The starting design was a nanobody (VHH) directed at a bacterial PqqD family protein. It sat with its CDR3 loop between a strand and a helix of the target. Residues are numbered sequentially along each chain, not by an antibody scheme. All structures and binding outcomes here were computed and should not be taken as experimental results.

Target sequence: MQLTDTTTIPPQVMTRTVGNEMVILDLASGTYFGLDPVGARIWALMGEGRTLAEICDQMLEEYEVTREALEADALRLAGELEAQGLIRVRSDS

Starting nanobody sequence: QVQLVESGGGLVQAGGSLRLSCAASGSDPEIKEEGWYRQAPGKQRELVAAIDDKGRITYADSVKGRFTLSRDNAKNTVYLQMNSLKPEDTAVYYCNVRLSLYYWGQGTQVTVSS

The two are predicted to dock like this:
């Protein structure tokens, strides 16, 4: 997983916003997951087809956080999502 | 792939004790919080006890003094020692682990009879 990657959301993955948080349902496994508000924002921007770097660029305008911390959080979340099959990673080549 | 394995539930008489275990396999060192929630029939899921990455433990008021959360870092396992159990403690107990995602166990039934 790299900051230059984009992601897609598989069609069996459903989401619902609950307050500022998000619930993710994987219909293939019947498993539920949760995201806090920062994670929910990253997920929303992933759905727009942006690279992780572009997501971080935009979120730095919205949150008081260092770029290093935000990039680490985004990469960690994307890695967990990929490992659970909740996103597919696309490397630009 | 984080997987949670819950154990230790069952049927117990009021005043009795149970110990719940939640072993996290595939977890990584970035765990932010872990603990237990419960859901009784017709009620919303509620926090029972959780420990954060600094070792701070939070308990629901209804269980303080009766329940003790502990963690075995070598086994990546949290334990919930439940003493002085009451019928109102009857619920499905869910392990929860928070990394970037929130992960949930399948739930284990605890039934406290009078």
């Amino acid at each position: 997983m790299q900051l230059t990657d984009t992601t897609t959301i598989p069609p069996q993955v459903m989401t619902r916003t609950v307050g500022n948080e998000m619930v993710i349902l994987d219909l293939a496994s019947g498993t539920y997951f949760g995201l806090d508000p920062v994670g929910a924002r990253i997920w929303a921007l992933m759905g727009e087809g942006r690279t992780l770097a572009e997501i971080c660029d935009q979120m730095l305008e919205e949150y008081e956080v260092t770029r290093e911390a935000l990039e680490a959080d985004a990469l960690r979340l994307a890695g967990e999502l990929e490992a659970q099959g909740l996103i597919r990673v696309r490397s630009d080549s | 792939q984080v997987q949670l394995v819950e154990s230790g539930g069952g049927l117990v008489q009021a005043g009795g004790s149970l110990r719940l275990s939640c072993a996290a396999s595939g977890s990584d060192p970035e765990i932010k919080e872990e603990g237990w929630y419960r859901q009784a029939p017709g009620k919303q899921r509620e926090l029972v006890a959780a420990i954060d990455d600094k070792g701070r433990i939070t308990y629901a008021d209804s269980v303080k003094g009766r329940f003790t959360l502990s963690r075995d870092n070598a086994k990546n396992t949290v334990y919930l020692q439940m003493n002085s159990l009451k019928p109102e403690d009857t619920a499905v107990y869910y392990c929860n682990v928070r990394l970037s995602l929130y992960y949930w166990g399948q739930g284990t039934q605890v039934t406290v009879s009078s």

On the helix side, the binder's Leu99 lay against target Glu80, while Ser100 touched target Leu77 and hydrogen-bonded to Glu80 through both backbone and side chain. Binder Leu101 reached in among target Phe33, Leu35, Leu77 and Leu81, and also met Glu80 with its side chain and a backbone hydrogen bond. On the strand side, binder Tyr102 paired backbone to backbone with target Gly34 and rested on Gly34 and the loop residue Asp36. Binder Tyr103 lay against target Phe33 and Gln84 and hydrogen-bonded to Glu80. In CDR1, Asp28 and Lys32 sat near like charges on the target, Glu80 and Arg76 respectively.

Tyr103→Phe, in CDR3, ranked far worse than the starting design. The tyrosine had hydrogen-bonded to target Glu80, and the variant could not be placed reliably on the target. Phenylalanine keeps the ring and lacks only the hydroxyl, which suggests that this bond helped to fix the loop in place.

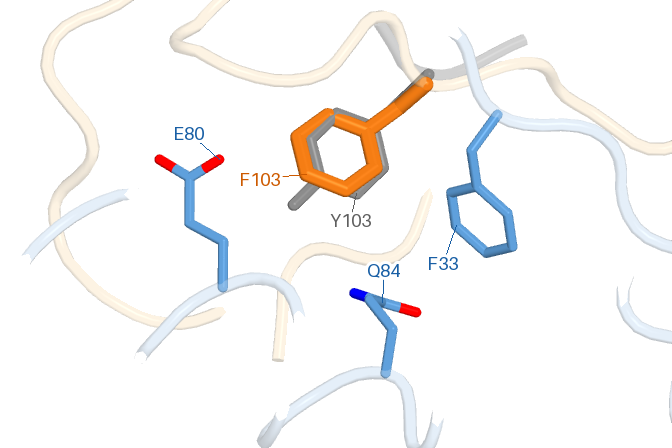
Tyr103→Phe beside target Phe33, Glu80 and Gln84, with the old side chain in gray, the new one in orange and target residues in blue. Here and below, any dashes link polar atoms that lie close in one sampled model; the discussion ignores those that don't recur across predictions.

Pro29→Asn, in CDR1, gave a better predicted binder. Proline had made no lasting contact, whereas asparagine lay against target Arg76 and hydrogen-bonded to Glu80. A neutral amide can donate a hydrogen bond to a carboxylate without being repelled by a neighbouring arginine, so it probably suited this mixed-charge face of the helix. The variant became the running best.

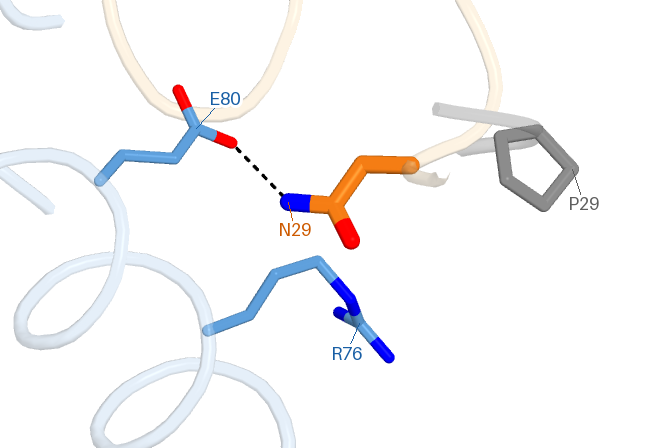
Pro29→Asn with target Arg76 and Glu80.

Tyr102→Asp/Tyr103→Arg ranked far below the running best. No dependable pose emerged once the rings that had covered target Phe33, Gly34, Asp36 and Gln84 were gone. Aspartate may have been repelled by Asp36, and arginine, although opposite in charge to Glu80, may have matched Phe33 less well than tyrosine did.

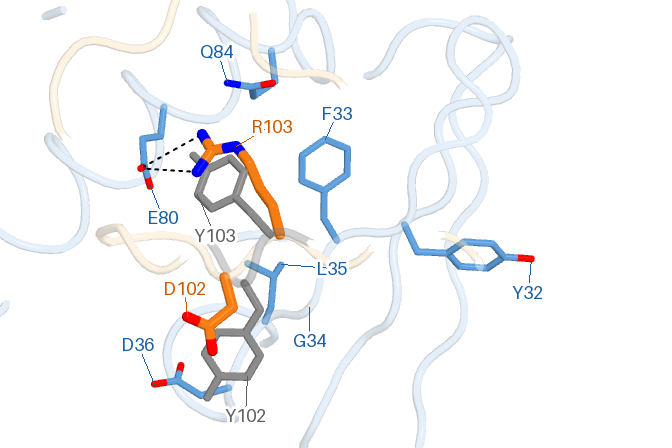
Tyr102→Asp/Tyr103→Arg with target residues including Phe33, Gly34, Asp36 and Glu80.

With Leu99→Trp/Tyr102→Phe, predicted binding was much poorer. Leu99 had rested on target Glu80 and Tyr102 on Gly34 and Asp36, but the variant's position was uncertain. The bulky indole may have crowded the helix, although its effect could not be separated from that of the lost hydroxyl.

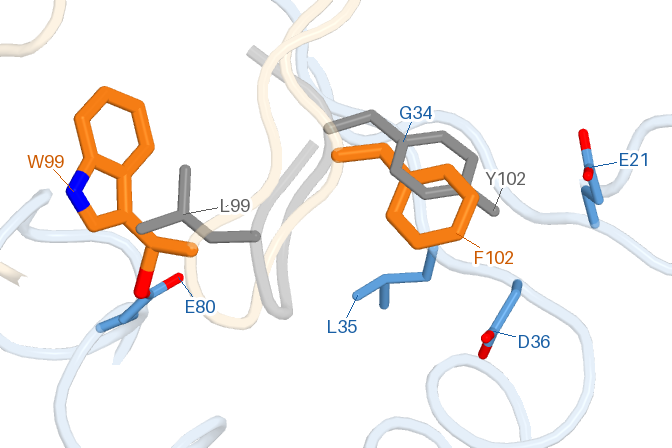
Leu99→Trp/Tyr102→Phe with target Glu21, Gly34, Leu35, Asp36 and Glu80.

Asn29→Met/Leu99→Tyr/Tyr102→Asn/Tyr103→Asn ranked far worse and yielded no trustworthy pose. Methionine could not reproduce the hydrogen bond from Asn29 to target Glu80, and the small amides offered little to replace the rings along the target strand. Any of the mutations could have contributed.

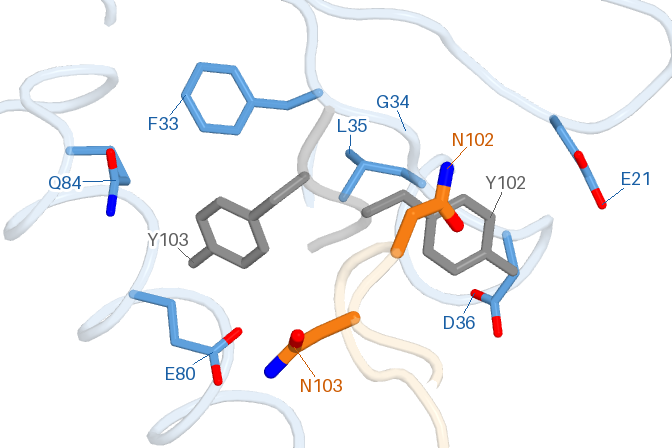
The Tyr102→Asn/Tyr103→Asn mutations with target residues including Phe33, Gly34, Asp36 and Glu80.

Asn29→Arg/Tyr102→Lys was a poorer predicted binder. Lys102 kept the backbone pairing with target Gly34 and formed a salt bridge with Glu21, but no longer lay against Asp36. Arg29 held none of the asparagine's contacts, perhaps because target Arg76 repelled it. The new salt bridge apparently did not make up for these losses.

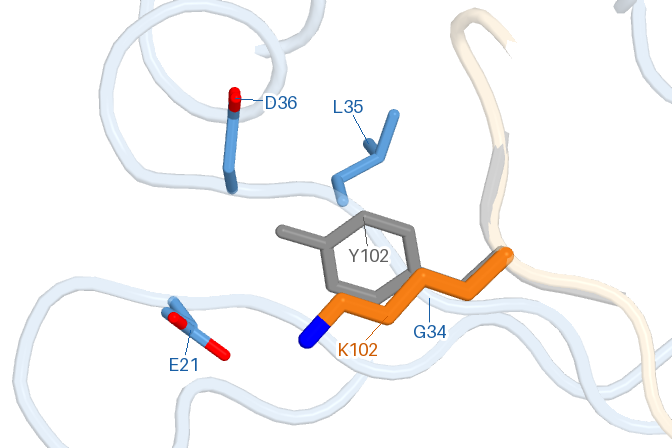
The Tyr102→Lys mutation with target Glu21, Gly34, Leu35 and Asp36.

Asn29→Glu/Leu101→Ile ranked worse than the running best. Glu29 still touched target Arg76, but put a negative charge beside Glu80 in place of a hydrogen bond. Ile101, which branches closer to the backbone than leucine, lost the contact with target Leu35 and the backbone bond to Glu80. Binder Leu99 also left Glu80, and Ser100 lost its hydrogen bonds to it, while Tyr102 gained contacts with target Glu21 and Leu35. The loop seemed to have shifted from the helix toward the strands.

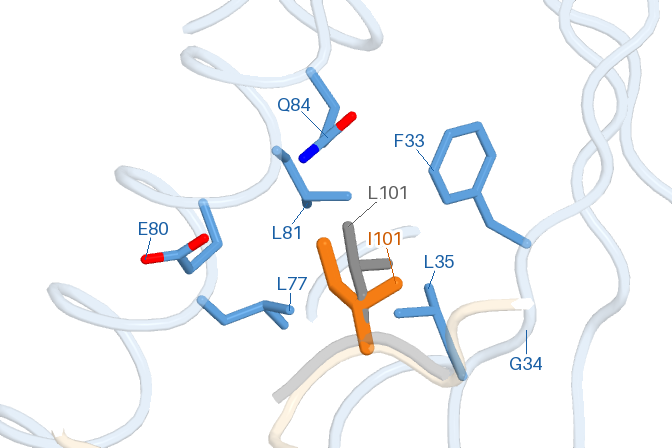
The Leu101→Ile mutation with target residues including Phe33, Leu35, Leu77, Glu80 and Leu81.

Leu101→Met/Tyr102→His left the ranking about level. Methionine stayed in the hydrophobic patch, exchanging target Leu77 for Leu86 and keeping the backbone bond to Glu80. Histidine preserved the pairing with Gly34 but lost Asp36. Elsewhere, binder Asn29 settled against Glu80, and binder Arg45 and Trp104 met target Tyr32. Gains and losses may have cancelled, and the running best remained the design carrying Pro29→Asn alone.

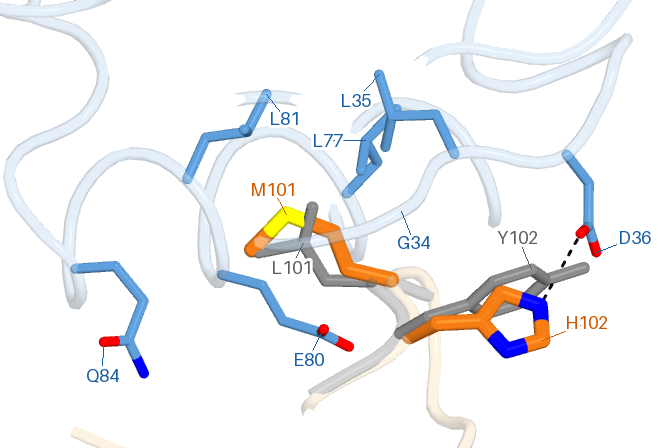
Leu101→Met/Tyr102→His with target residues including Gly34, Leu35, Asp36, Leu77 and Glu80.

For Asn29→Ile/Leu101→Ile/Tyr102→Leu/Tyr103→Arg, the ranking fell sharply. The variant had no well-defined placement. It lacked both the amide and the phenol that had bonded to target Glu80, as well as the ring over Gly34, so no single cause could be assigned.

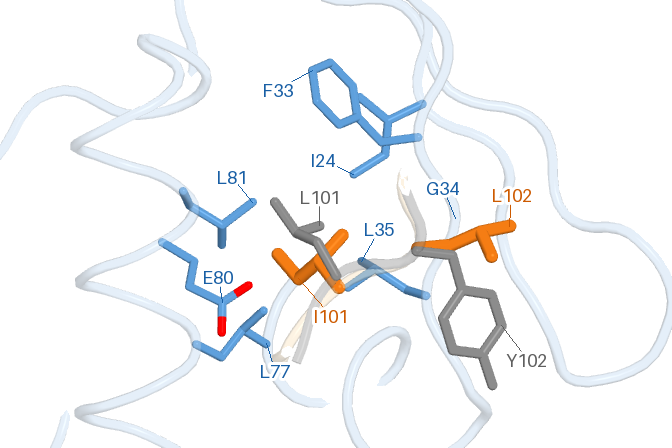
The Leu101→Ile/Tyr102→Leu mutations, laid onto the earlier design's pose, with target residues including Phe33, Gly34, Leu35 and Leu81.

Tyr103→Asp made a far poorer predicted binder, for which no reliable pose was found. Aspartate removed the ring that had lain on target Phe33 and Gln84 and substituted a like charge for the hydrogen-bond donor facing Glu80. Together with the phenylalanine result, this suggested that the position needed tyrosine's combination of reach and hydroxyl.

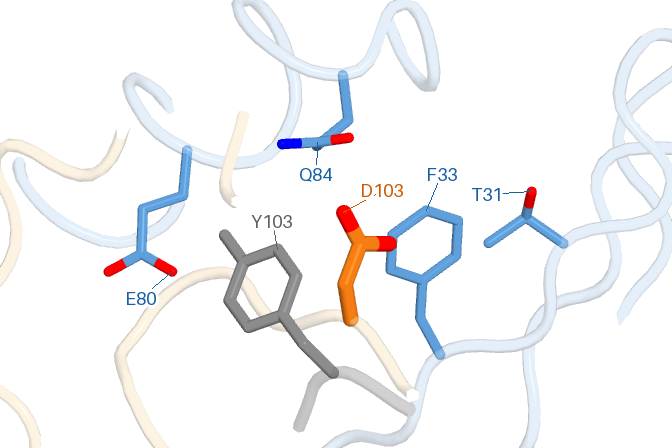
Tyr103→Asp, laid onto the earlier design's pose, with target Thr31, Phe33, Glu80 and Gln84.

Ser100→Asp ranked far worse. The serine had fitted against target Leu77 and bonded to Glu80, whereas the variant could not be positioned with confidence. A carboxylate held so close to a leucine and a glutamate would probably be both poorly solvated and repelled.

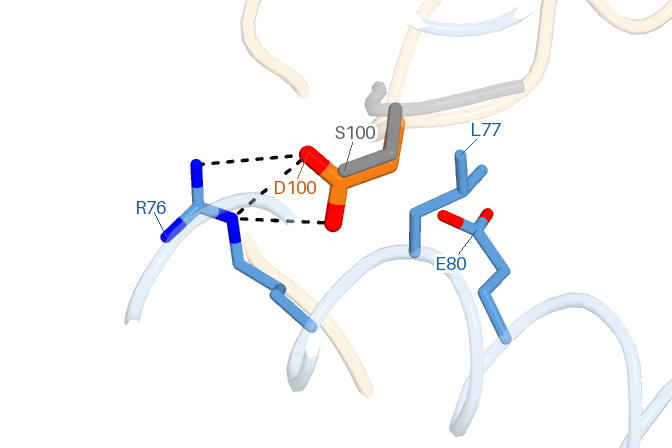
Ser100→Asp with target Arg76, Leu77 and Glu80.

Leu99→Tyr/Tyr103→Trp was a much poorer predicted binder, and its pose was unresolved. Both mutations enlarged side chains that had met target Glu80. Tryptophan can donate a hydrogen bond, but from a different position than a tyrosine hydroxyl, so misplaced bonding or crowding may have been responsible.

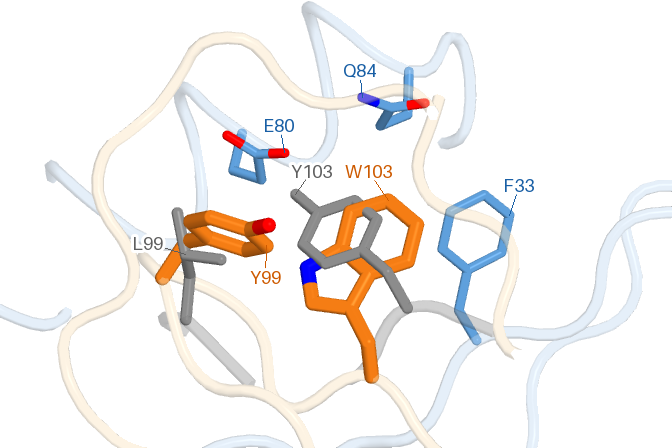
Leu99→Tyr/Tyr103→Trp with target Phe33, Glu80 and Gln84.

Arg98→Lys/Leu101→Met, both in CDR3, ranked better. Arginine had made no persistent contact, but lysine formed a salt bridge with target Asp36. The flexible methionine gave up Leu77, reached Gln84 and Leu86, and kept its other contacts, including Phe33, Leu35 and Leu81. The backbone of binder Val2 also bonded to target Gln84. The salt bridge was a plausible source of the gain, but neither mutation was tested alone. Both were carried forward with Asn29 as the running best.

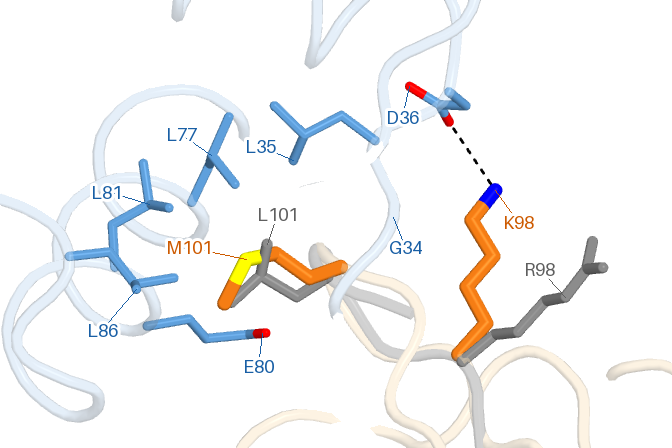
Arg98→Lys/Leu101→Met with target residues including Leu35, Asp36, Leu81 and Leu86.

Asn29→Ser/Leu99→Tyr/Tyr102→Phe/Tyr103→Phe ranked far behind that design. The shorter Ser29 only grazed target Arg76 and Glu80, and Tyr99 scarcely reached Glu80. Phe103 stayed on Phe33 and Gln84 but lost its hold on Glu80, while Phe102 kept its strand contacts and added Leu35. The Lys98 salt bridge, the Val2 hydrogen bond and the packing of Ser100 on Glu80 also disappeared. Retaining the rings thus seemed insufficient when the polar contacts were lost.

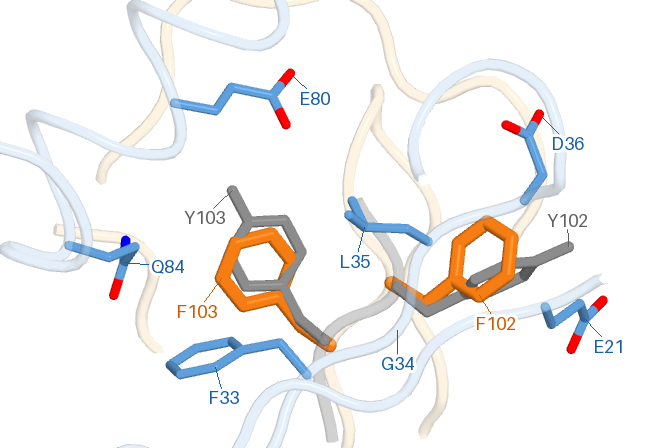
The Tyr102→Phe/Tyr103→Phe mutations with target residues including Phe33, Gly34, Asp36, Glu80 and Gln84.

Predicted binding was far poorer for Asn29→Tyr/Leu99→Asn/Met101→Asn/Tyr102→Asp. No credible pose was obtained. Among several possible causes, a short polar amide replaced the methionine that had filled the target's hydrophobic patch, and an aspartate replaced the ring beside target Asp36.

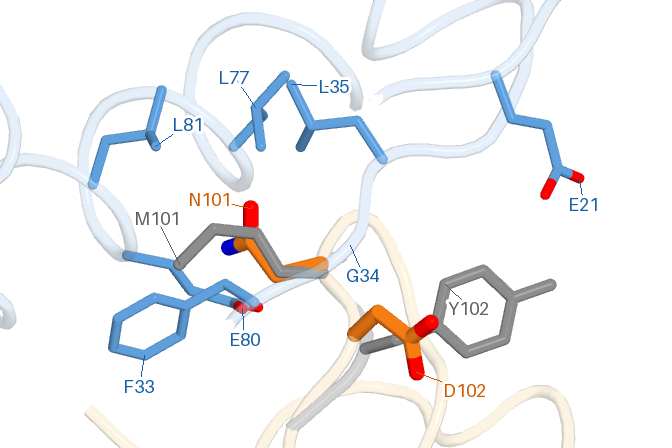
The Met101→Asn/Tyr102→Asp mutations, laid onto the earlier design's pose, with target residues including Phe33, Gly34, Leu35 and Leu81.

Glu30→Pro/Glu33→Arg/Lys54→Gly/Ser100→Ala ranked better and became the running best. In CDR3, Ala100 lost the serine's side-chain hydrogen bond to target Glu80, but kept the backbone bond and its packing on Leu77 and Glu80, and added Arg76. Binder Lys98 now also packed against Asp36. In CDR1, Pro30 only brushed target Arg76, and neither binder position 33 nor position 54 in CDR2 made steady contact before or after. The contacts did not fully explain the gain, although they showed that the serine hydroxyl was dispensable in this setting.

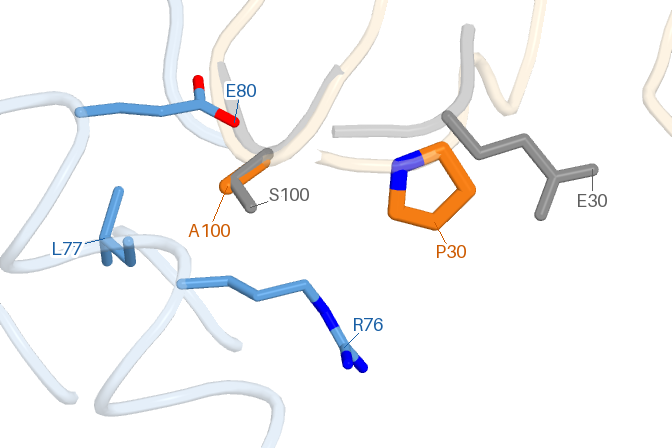
The Glu30→Pro/Ser100→Ala mutations with target Arg76, Leu77 and Glu80.

The best design overall carried Pro29→Asn/Glu30→Pro/Glu33→Arg/Lys54→Gly/Arg98→Lys/Ser100→Ala/Leu101→Met. It ranked far better than the starting design, and its interface was predicted with confidence. In this model, binder Asn29 also bonded to the backbone of target Arg76, and the framework residue Gln1 bonded to target Gln84.

Final nanobody sequence: QVQLVESGGGLVQAGGSLRLSCAASGSDNPIKREGWYRQAPGKQRELVAAIDDGGRITYADSVKGRFTLSRDNAKNTVYLQMNSLKPEDTAVYYCNVKLAMYYWGQGTQVTVSS

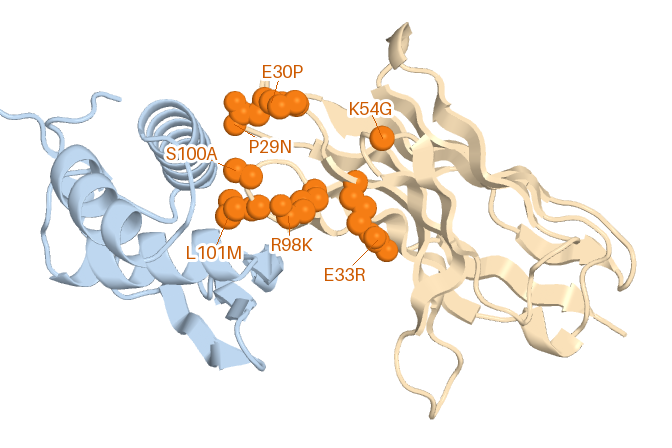
The whole final complex, with the target in pale blue, the binder in pale orange and side chains that differ from the start as orange spheres.

Overall, the predictions favored a binder that surrounded target Glu80 with neutral hydrogen-bond donors: tyrosine at 103, asparagine at 29 and the backbone at 100 and 101. They favored a small uncharged side chain at 100, methionine or leucine at 101 for the patch around target Phe33, Leu35 and Leu81, and lysine at 98 opposite Asp36. Position 102 paired with target Gly34 through its backbone, and tyrosine was retained there, although histidine was tolerated alongside Met101. Leucine was also retained at 99, where replacements fared badly but were never tested alone. The clearest things to avoid were an acidic side chain beside Glu80 and any replacement of Tyr103, even by phenylalanine. Charged residues at 29 and isoleucine or asparagine at 101 also appeared unfavorable, though only as parts of combined mutations.